The starting design is an 83-residue minibinder, and the calculation finds no reliable way to seat it on its target, a DUF4920 domain-containing protein from Bacteroidota. All structures and outcomes here are computed, and none has been checked by experiment.

Target sequence: MQINPNQKPIHKVKPLLHKIFYGEKISSDHAFPVEELKSKMGEKDELECKVSGVVDAVCQKKGCWMELKNEKGENLRVTFKDYEFFVPLDCKGKTAIVDGIAKVEVTSIQDLKEYAKDDGQSQEEINAIKEPLEELVFEAKGVILQ

Starting binder: GQKLYLEFETPNGQEVEAEADKNNIMTFEVILTKEEAEELKEQLKEELVKAGVVKSVEIDIKKLEDLPDDKVKATFRLKLKLQ

Co-folded model of the target and the binder:
């Protein structure tokens, strides 16, 4: 077996960064997976909590929202308190812990029809809107990305 | 500026916590050799950009004191250019 004297040894320097905190510095204590959020909410309209999940999407303009992948339902949309901080545009795939308030947002039938009209949807599509939209969203005061 | 807080370990094993101020300036103090300081500088630049934290970073090192065994006490000042 010939030894190649020009072959560089593989040196994988251990990464310096352990954790990056966006917004308030938060702890991971009592975080639960995003898949449990709906159950934890129950019938509440708001819940102060910590949620963990994998980033599945990020706003590509300025990182002002992200989505956590939910294996049991719709992804969780996360926005940032008072827009005082943003996440990196390329953080998809990282594990996030978010601390803040989960909320149920309701969009009325009237507003949904106006949005559809402004979006150029057909009258048939607008007329098909019969129920308000309820969405579970999260406003984070702090985020850990790992 | 953006609220940003970092936890990291220097090449010689010092744990550092640093927070960016309102002007996106982050400072911290470490004790290491000149070689370790240059290594830390290059690693911070690479990792902060790779992690998507910054578009770029300017790092200035100010030596405060010479110490035994070729070590120096130094202040790192990072000026963060966010994305």
């Amino acid at each position: 077996m010939q030894i190649n004297p020009n072959q560089k040894p593989i040196h994988k320097v251990k990464p310096l960064l352990h954790k990056i905190f966006y917004g308030e510095k938060i702890s991971s204590d009592h975080a639960f997976p995003v898949e449990e959020l709906k159950s934890k909410m129950g019938e509440k309209d708001e819940l102060e909590c910590k949620v963990s999940g994998v980033v599945d999407a990020v706003c590509q303009k300025k990182g002002c929202w992200m989505e956590l992948k939910n294996e049991k339902g719709e992804n969780l949309r996360v926005t940032f308190k008072d827009y005082e901080f943003f996440v990196p545009l390329d953080c998809k795939g990282k594990t996030a812990i978010v601390d803040g308030i989960a909320k149920v947002e309701v969009t009325s039938i009237q507003d949904l029809k106006e949005y559809a009209k402004d979006d150029g949807q057909s009258q048939e599509e607008i007329n098909a809107i019969k129920e308000p939209l309820e969405e579970l969203v999260f406003e984070a005061k702090g985020v850990i990305l790992q | 500026g953006q609220k940003l807080y970092l936890e990291f370990e220097t090449p010689n094993g010092q744990e550092v916590e640093a927070e960016a101020d309102k002007n996106n300036i982050m400072t911290f103090e470490v004790i290491l050799t000149k070689e370790e300081a240059e290594e830390l500088k290059e690693q911070l630049k690479e990792e902060l950009v790779k992690a998507g934290v910054v578009k770029s970073v300017e790092i200035d090192i100010k030596k405060l004191e010479d110490l035994p065994d070729d070590k120096v006490k130094a202040t790192f000042r990072l000026k963060l250019k966010l994305q």

Each round makes changes to the parent, the best design so far, and compares the result with it.

## Round 1: positions 3 and 4

Changing binder lysine 3 to glutamate and leucine 4 to isoleucine is predicted to impair binding. The pair reverses a loop charge and reshapes a hydrophobic side chain in the first strand. Neither design docks convincingly, so no contacts explain the decline. The starting design remains the parent.

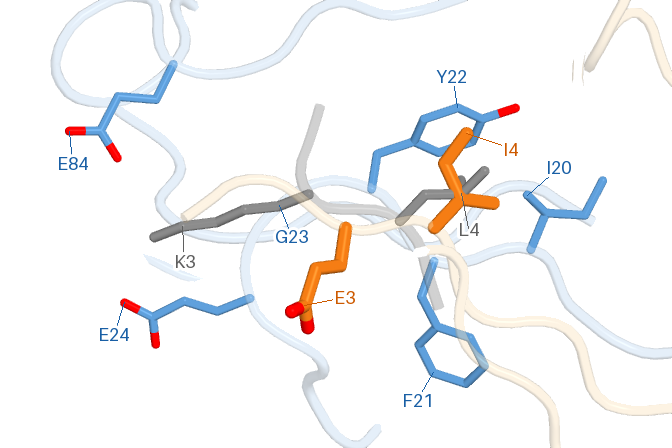
Lysine 3 to glutamate and leucine 4 to isoleucine near target Phe21, Tyr22, Gly23 and Glu84, with old side chains gray, new ones orange and target residues blue. The close-ups each come from a single predicted structure, whose polar contacts are dashed; the text counts only contacts that most of the models share.

## Round 2: positions 7 and 53

With glutamate 7 changed to asparagine and valine 53 to tyrosine, the binder ranks lower. Its first strand loses a negative charge and a loop gains a bulky ring. The placement is still uncertain, leaving the cause unclear, and both changes are dropped.

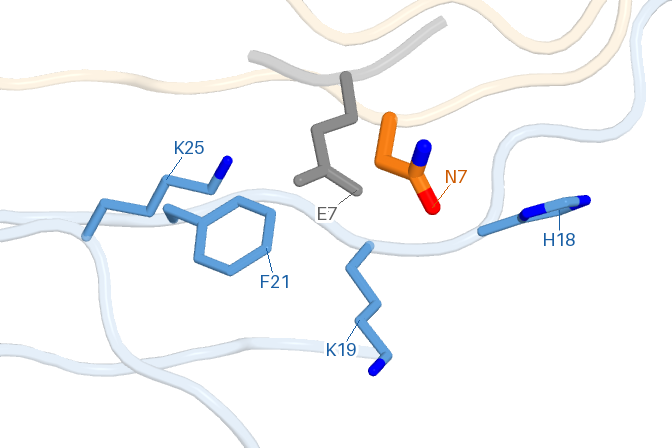
Glutamate 7 to asparagine, with target His18, Lys19, Phe21 and Lys25.

## Round 3: positions 5 and 40

Changing tyrosine 5 to phenylalanine and leucine 40 to methionine is predicted to strengthen binding greatly. A defined complex now emerges. Binder Phe5, in the first strand, forms a backbone hydrogen bond with target Phe21 and rests against that residue and Lys25. Binder Met40, in the first helix, meets target Leu16.

Removing a hydroxyl may ease the strand into place, or flexible methionine may fit better than branched leucine, but the two effects cannot be separated. This design becomes the parent.

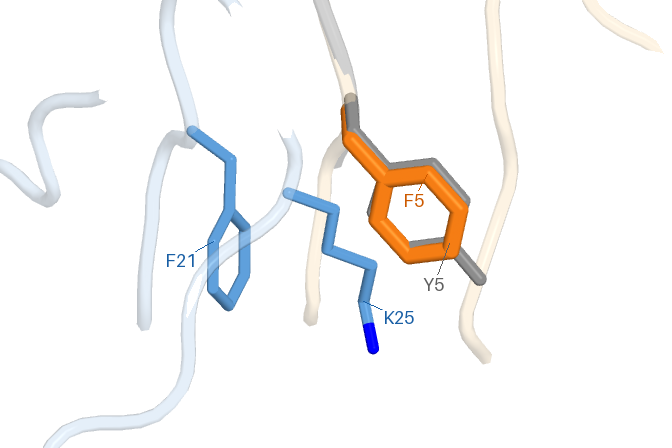
Tyrosine 5 to phenylalanine, with target Phe21 and Lys25.

## Round 4: positions 40 and 50

The calculation strongly disfavors changing methionine 40 to asparagine and lysine 50 to histidine. In the parent's helix, Met40 lies against target Leu16, while Lys50 only grazes target Asp90. The variant has no dependable placement. Short, polar asparagine is plausibly a poor partner for leucine, though the histidine could also contribute. The parent stays.

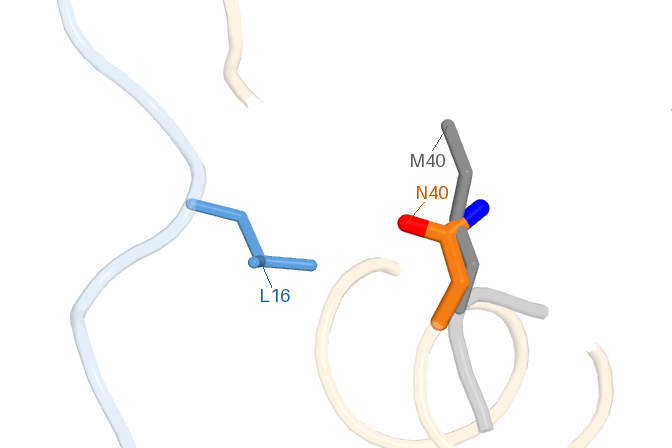
Methionine 40 to asparagine, with target Leu16.

## Round 5: positions 4 and 47

Changing leucine 4 to alanine and glutamate 47 to serine is predicted to weaken binding sharply. Binder Leu4 normally leans on target Tyr22. Binder Glu47 extends from the helix to lie against target Pro15 and Leu16 and hydrogen bond to the backbone of Leu16 and Leu17. Both replacements are probably too short to preserve these contacts. The docking becomes uncertain, and the pair is discarded.

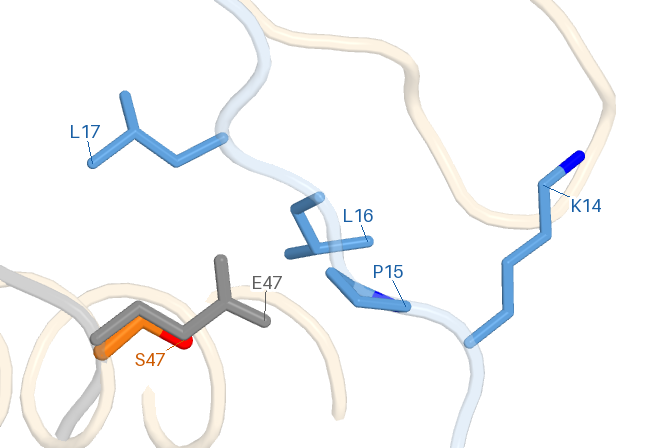
Glutamate 47 to serine, with the variant overlaid on the parent's pose beside target Lys14, Pro15, Leu16 and Leu17.

## Round 6: positions 43 and 51

The binder ranks far lower with glutamine 43 changed to aspartate and alanine 51 to lysine, both in the helix. Gln43 hydrogen bonds to the backbone of target Lys14 and touches Leu16, whereas Asp43 merely rests against Lys14 and Pro15. Aspartate is shorter and lacks glutamine's hydrogen bond donor. Binder Lys51, like the alanine before it, makes only glancing contact, but brings a positive charge near target Lys94, which may repel it.

Nearby contacts also shift: binder Glu9 loses its salt bridge to target Lys14, and binder Glu46 gains one. Neither change is kept.

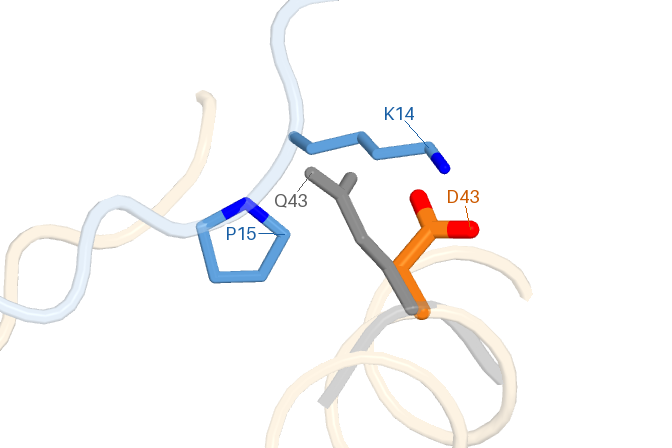
Glutamine 43 to aspartate, with the parent overlaid on the new pose beside target Lys14 and Pro15.

## Round 7: positions 9 and 17

Changing glutamate 9 to phenylalanine and glutamate 17 to isoleucine is predicted to impair binding. In the first strand, Phe9 keeps the backbone bond to target Leu16 and still lies against His18, but loses the glutamate's salt bridge to Lys14 and hydrogen bond to His18. In the second strand, Ile17 replaces a salt bridge to target Lys25 with simple packing. Nonpolar contact seems a poor substitute on this lysine-rich surface, and the parent stands.

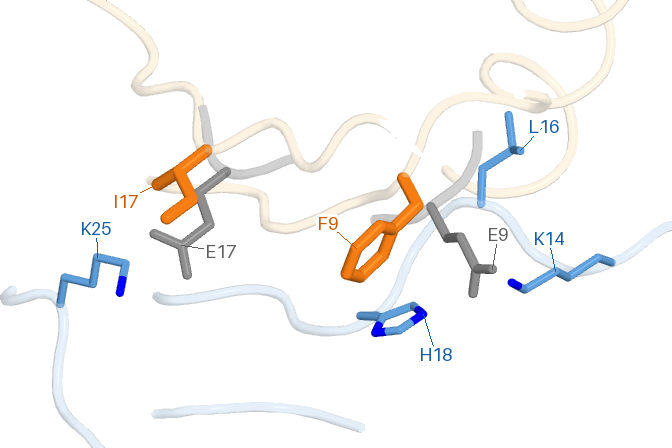
Glutamate 9 to phenylalanine and glutamate 17 to isoleucine, with target Lys14, Leu16, His18 and Lys25.

## Round 8: positions 7 and 40

Changing glutamate 7 to lysine and methionine 40 to arginine is heavily disfavored by the calculation. The parent's Glu7 makes backbone bonds with target His18 and Lys19 and lies against Lys19 and Phe21, while Met40 touches target Leu16. The variant finds no clear seat. Adding positive charge near target lysines and beside a hydrophobic leucine could each explain this. The pair is dropped.

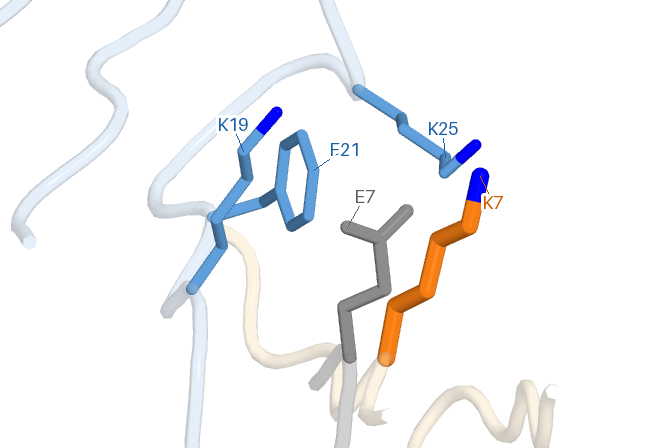
Glutamate 7 to lysine, with the variant overlaid on the parent's pose beside target Lys19, Phe21 and Lys25.

## Round 9: positions 9 and 43

Predicted binding weakens greatly when glutamate 9 changes to leucine and glutamine 43 to tyrosine. Both original residues engage target Lys14, Glu9 through its charge and Gln43 through a hydrogen bond to the target's backbone. Leucine offers no polar group, and tyrosine's rigid ring is unlikely to reproduce glutamine's geometry. No trustworthy pose remains, and the parent is retained.

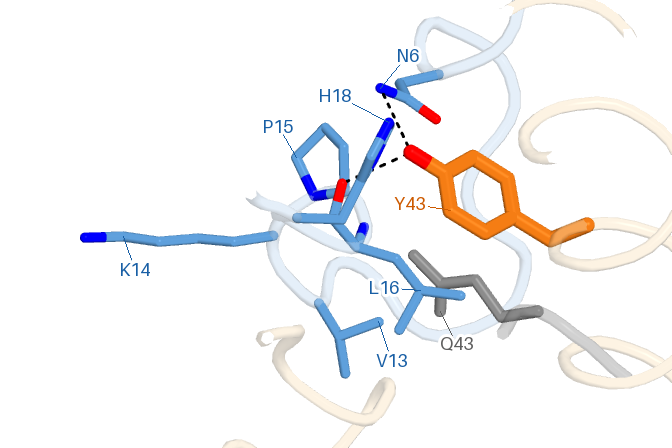
Glutamine 43 to tyrosine, with target residues including Val13, Lys14, Pro15 and Leu16.

## Round 10: positions 6 and 52

With leucine 6 changed to glutamate and glycine 52 to arginine, the design ranks much lower. Leu6 reaches from the first strand to target Leu17 and Ile20, a hydrophobic patch where a charge would probably be costly. The binder's loop residue Gly52 just brushes target Pro88 and Asp90, and arginine may crowd that spot or strain the loop. The placement is no longer reliable, and both changes are discarded.

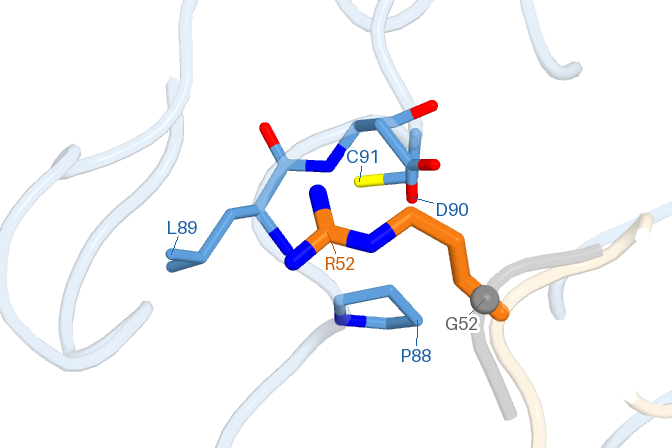
Glycine 52 to arginine, with the variant overlaid on the parent's pose beside target Pro88, Leu89, Asp90 and Cys91.

## Round 11: positions 6 and 47

The calculation disfavors changing leucine 6 to tryptophan and glutamate 47 to isoleucine. Binder Trp6 keeps contact with target Ile20 but not Leu17. Binder Ile47 touches target Leu16 and His18, but its side chain cannot hydrogen bond to the target backbone as glutamate does.

The first strand also appears to shift: binder Glu9 gains a backbone bond to target Leu17, while binder Glu7 loses one to His18 and binder Leu4 leaves Tyr22. Extra hydrophobic surface apparently does not make up for the altered fit, so the parent stays.

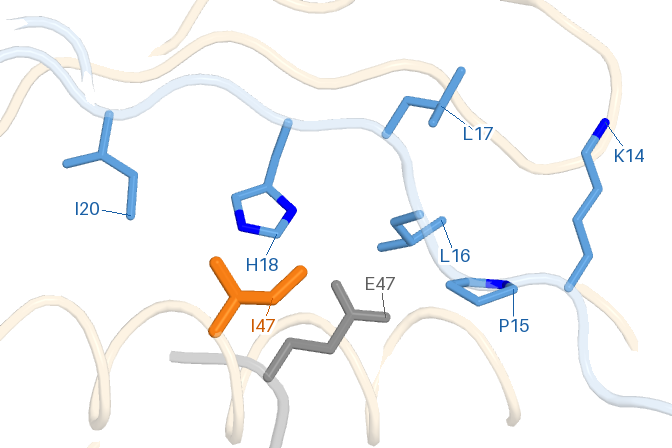
Glutamate 47 to isoleucine, with target residues including Pro15, Leu16, Leu17 and His18.

## Round 12: positions 43 and 47

Changing glutamine 43 to aspartate and glutamate 47 to tyrosine is predicted to impair binding severely. The original residues sit one helical turn apart and together hydrogen bond to the backbone of target Lys14, Leu16 and Leu17. Replacing both probably releases the helix's grip on that loop, consistent with the lack of a settled pose. Neither is carried forward.

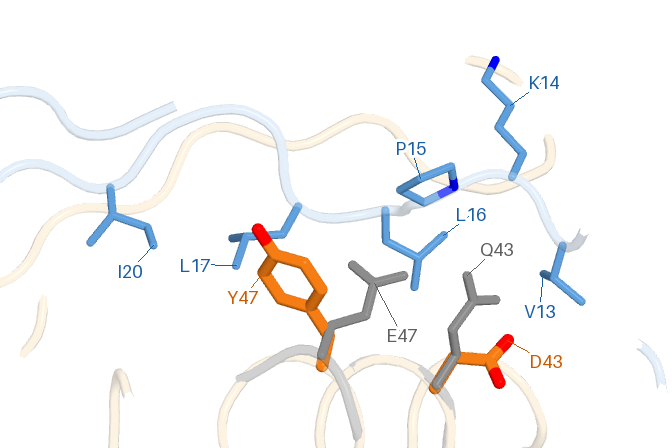
Glutamate 47 to tyrosine and glutamine 43 to aspartate, with the variant overlaid on the parent's pose beside target Lys14, Pro15, Leu16 and Leu17.

## Round 13: positions 5 and 9

Changing phenylalanine 5 to asparagine and glutamate 9 to glutamine leaves predicted binding about the same. Binder Asn5 retains the backbone bond and packing with target Phe21, though it no longer touches Lys25. Binder Gln9 trades the salt bridge to target Lys14 for a hydrogen bond, and keeps its backbone bond to Leu16 and its packing on His18, without the hydrogen bond to that histidine.

Position 5 therefore seems not to need a ring, and position 9 may need polarity more than charge. With no gain, the parent stands.

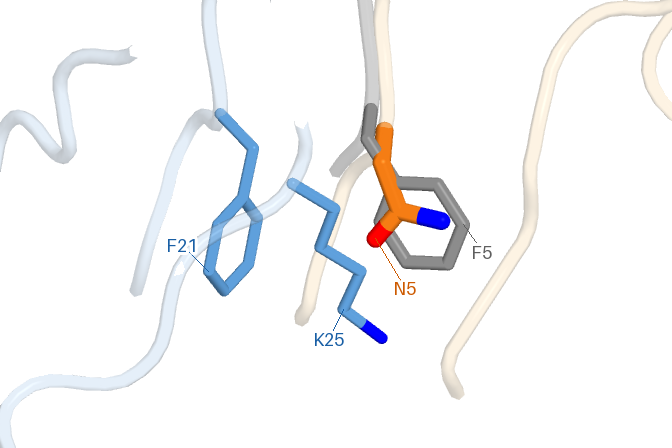
Phenylalanine 5 to asparagine, with target Phe21 and Lys25.

## Round 14: positions 8 and 51

Changing phenylalanine 8 to methionine and alanine 51 to glutamate is predicted to improve binding. Met8, in the first strand, touches target Leu17 as the phenylalanine does. Glu51 turns the alanine's marginal contacts into a salt bridge with target Lys94. Binder Leu44 also settles against target Leu16 and Leu17, while Met40 loses touch with Leu16.

The charge pairing is an appealing explanation, given the lysine tried in round 6, but repacking around Met8 may matter too. Both changes enter the new parent.

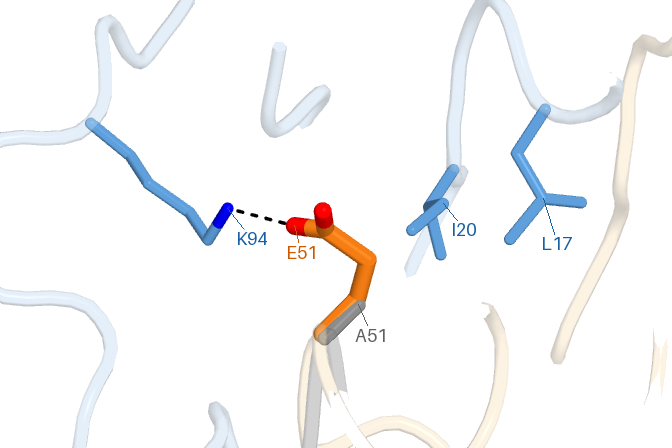
Alanine 51 to glutamate, with target Leu17, Ile20 and Lys94.

## Round 15: positions 5 and 80

The design ranks about level with the parent after changing phenylalanine 5 to serine and leucine 80 to phenylalanine. Like asparagine, Ser5 keeps the backbone bond and contact with target Phe21 and gives up Lys25, again suggesting that the backbone does the main work. Position 80, in the binder's fifth strand, has no lasting target contact with either side chain. The parent is unchanged.

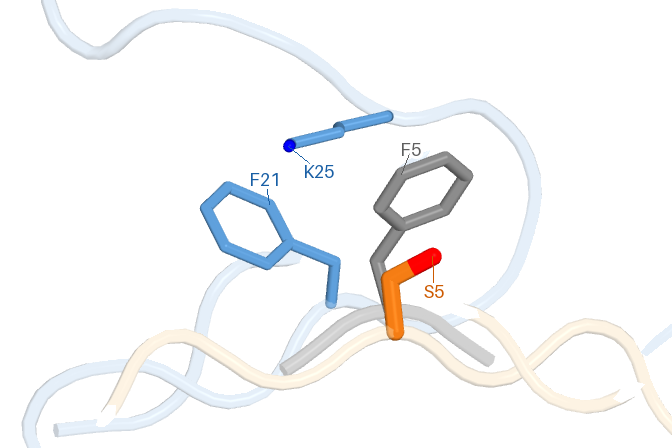
Phenylalanine 5 to serine, with target Phe21 and Lys25.

## Round 16: positions 20 and 82

The calculation strongly favors changing alanine 20 to leucine and leucine 82 to phenylalanine, both in binder loops. Position 20 has no persistent target contact before or after. Phe82, however, reaches target Phe86, which the leucine does not steadily touch, and binder Lys3 gains contact with target Glu84.

Pairing the aromatic side chains plausibly extends the interface, although Leu20 could help indirectly through the binder's fold. This design becomes the parent.

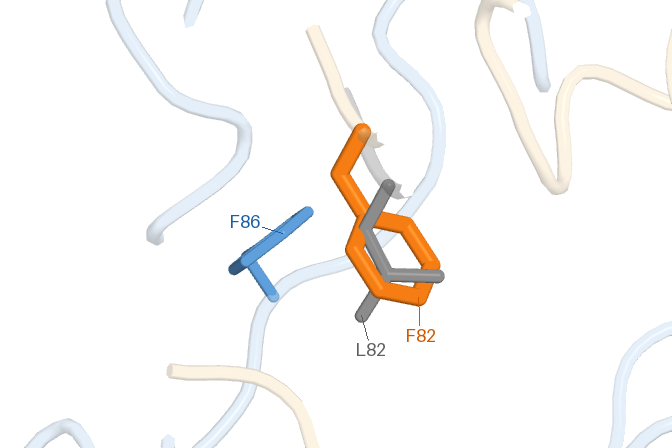
Leucine 82 to phenylalanine, with target Phe86.

## Round 17: positions 17 and 47

Changing glutamate 17 to tyrosine and glutamate 47 to tyrosine is predicted to weaken binding greatly. Binder Tyr17 only skims target Lys25, losing the salt bridge. Binder Tyr47 touches target Leu17 but gives up the packing on Pro15 and Leu16 and the hydrogen bonds to the loop backbone. Binder Lys3 and Glu7 lose contacts as well.

Every replacement of Glu47 has accompanied a decline, suggesting that its reach and carboxylate both matter, though it is never changed alone. The parent stays.

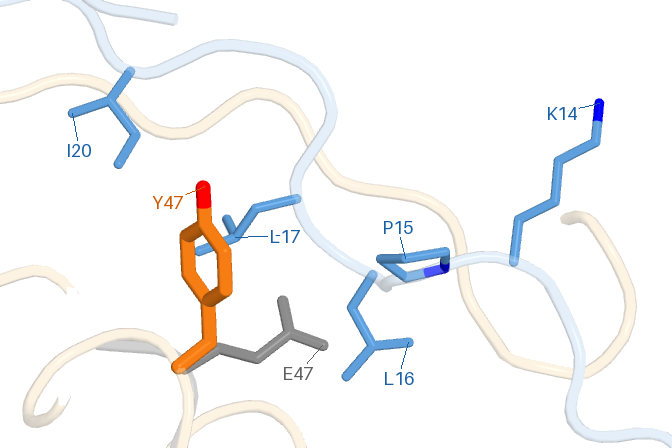
Glutamate 47 to tyrosine, with target residues including Pro15, Leu16 and Leu17.

## Round 18: positions 41 and 71

Changing lysine 41 to arginine and lysine 71 to glutamine makes little difference to predicted binding. Neither position, in the helix and fifth strand respectively, steadily touches the target in either design. Binder Glu7 picks up packing against target Lys25 without evident benefit, and the changes are not kept.

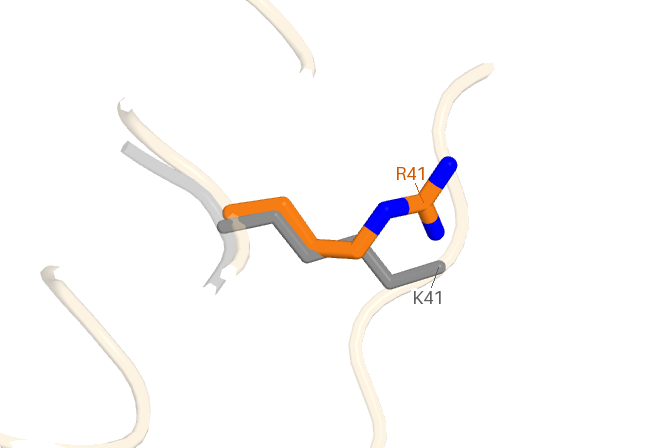
Lysine 41 to arginine, with no target residue near enough to be drawn.

## Round 19: positions 17 and 62

The ranking is essentially unchanged by glutamate 17 to aspartate and lysine 62 to valine. The shorter Asp17 loses the salt bridge and scarcely reaches target Lys25, while position 62, in the fourth strand, stays clear of the interface. That bridge thus appears dispensable, at least with a negative charge still nearby, so the declines in rounds 7 and 17 may owe more to the partner changes. The parent stands.

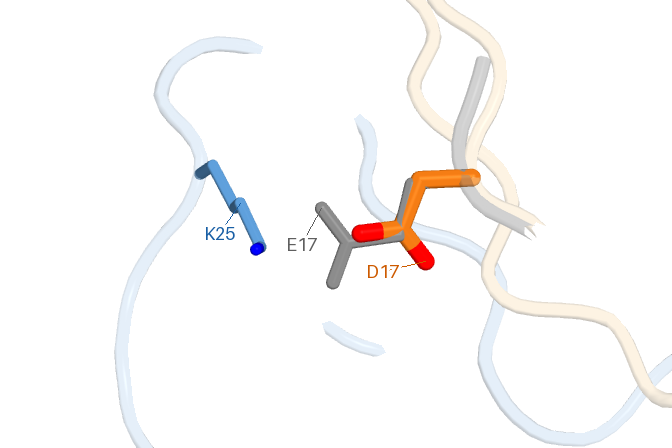
Glutamate 17 to aspartate, with target Lys25.

## The resulting design

The best design comes from round 16. It ranks far above the start and has a confidently predicted interface, carrying Phe5 and Met40 from round 3, Met8 and Glu51 from round 14, and Leu20 and Phe82.

Final binder: GQKLFLEMETPNGQEVEAELDKNNIMTFEVILTKEEAEEMKEQLKEELVKEGVVKSVEIDIKKLEDLPDDKVKATFRLKLKFQ

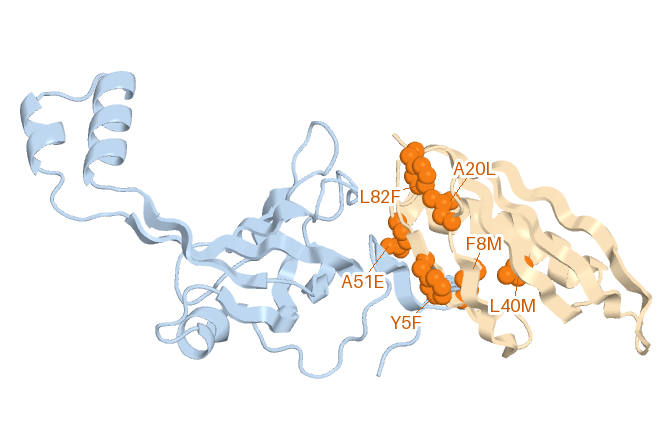
The whole final complex, with the target pale blue, the binder pale orange and side chains that differ from the start as orange spheres.

## What this target wants

The predictions favor a binder strand that pairs with the target's backbone from Leu16 to Gly23, through binder positions 3, 5, 7 and 9. Position 5 tolerates phenylalanine, asparagine or serine, while position 9 does best with glutamate or glutamine.

They favor moderately sized hydrophobic side chains at binder positions 6, 8, 44 and 48 to cover target Leu16, Leu17 and Ile20, with Leu4 against target Tyr22 and Phe82 against target Phe86. On the helix, the long polar side chains of Gln43 and Glu47 hold the backbone of the target's Lys14 to Leu17 loop.

Complementary charges surround this core: binder Glu9 meets target Lys14, Glu7 and Glu17 meet Lys25, Glu51 meets Lys94, and binder Lys3 meets target Glu84.

The calculation disfavors designs that put positive charge at binder positions 7 or 51, polar or charged residues at 6 or 40, or nonpolar ones at 9, and those that replace Gln43 or Glu47 with shorter or aromatic side chains. Because the changes all come in pairs, each single-position preference remains an inference.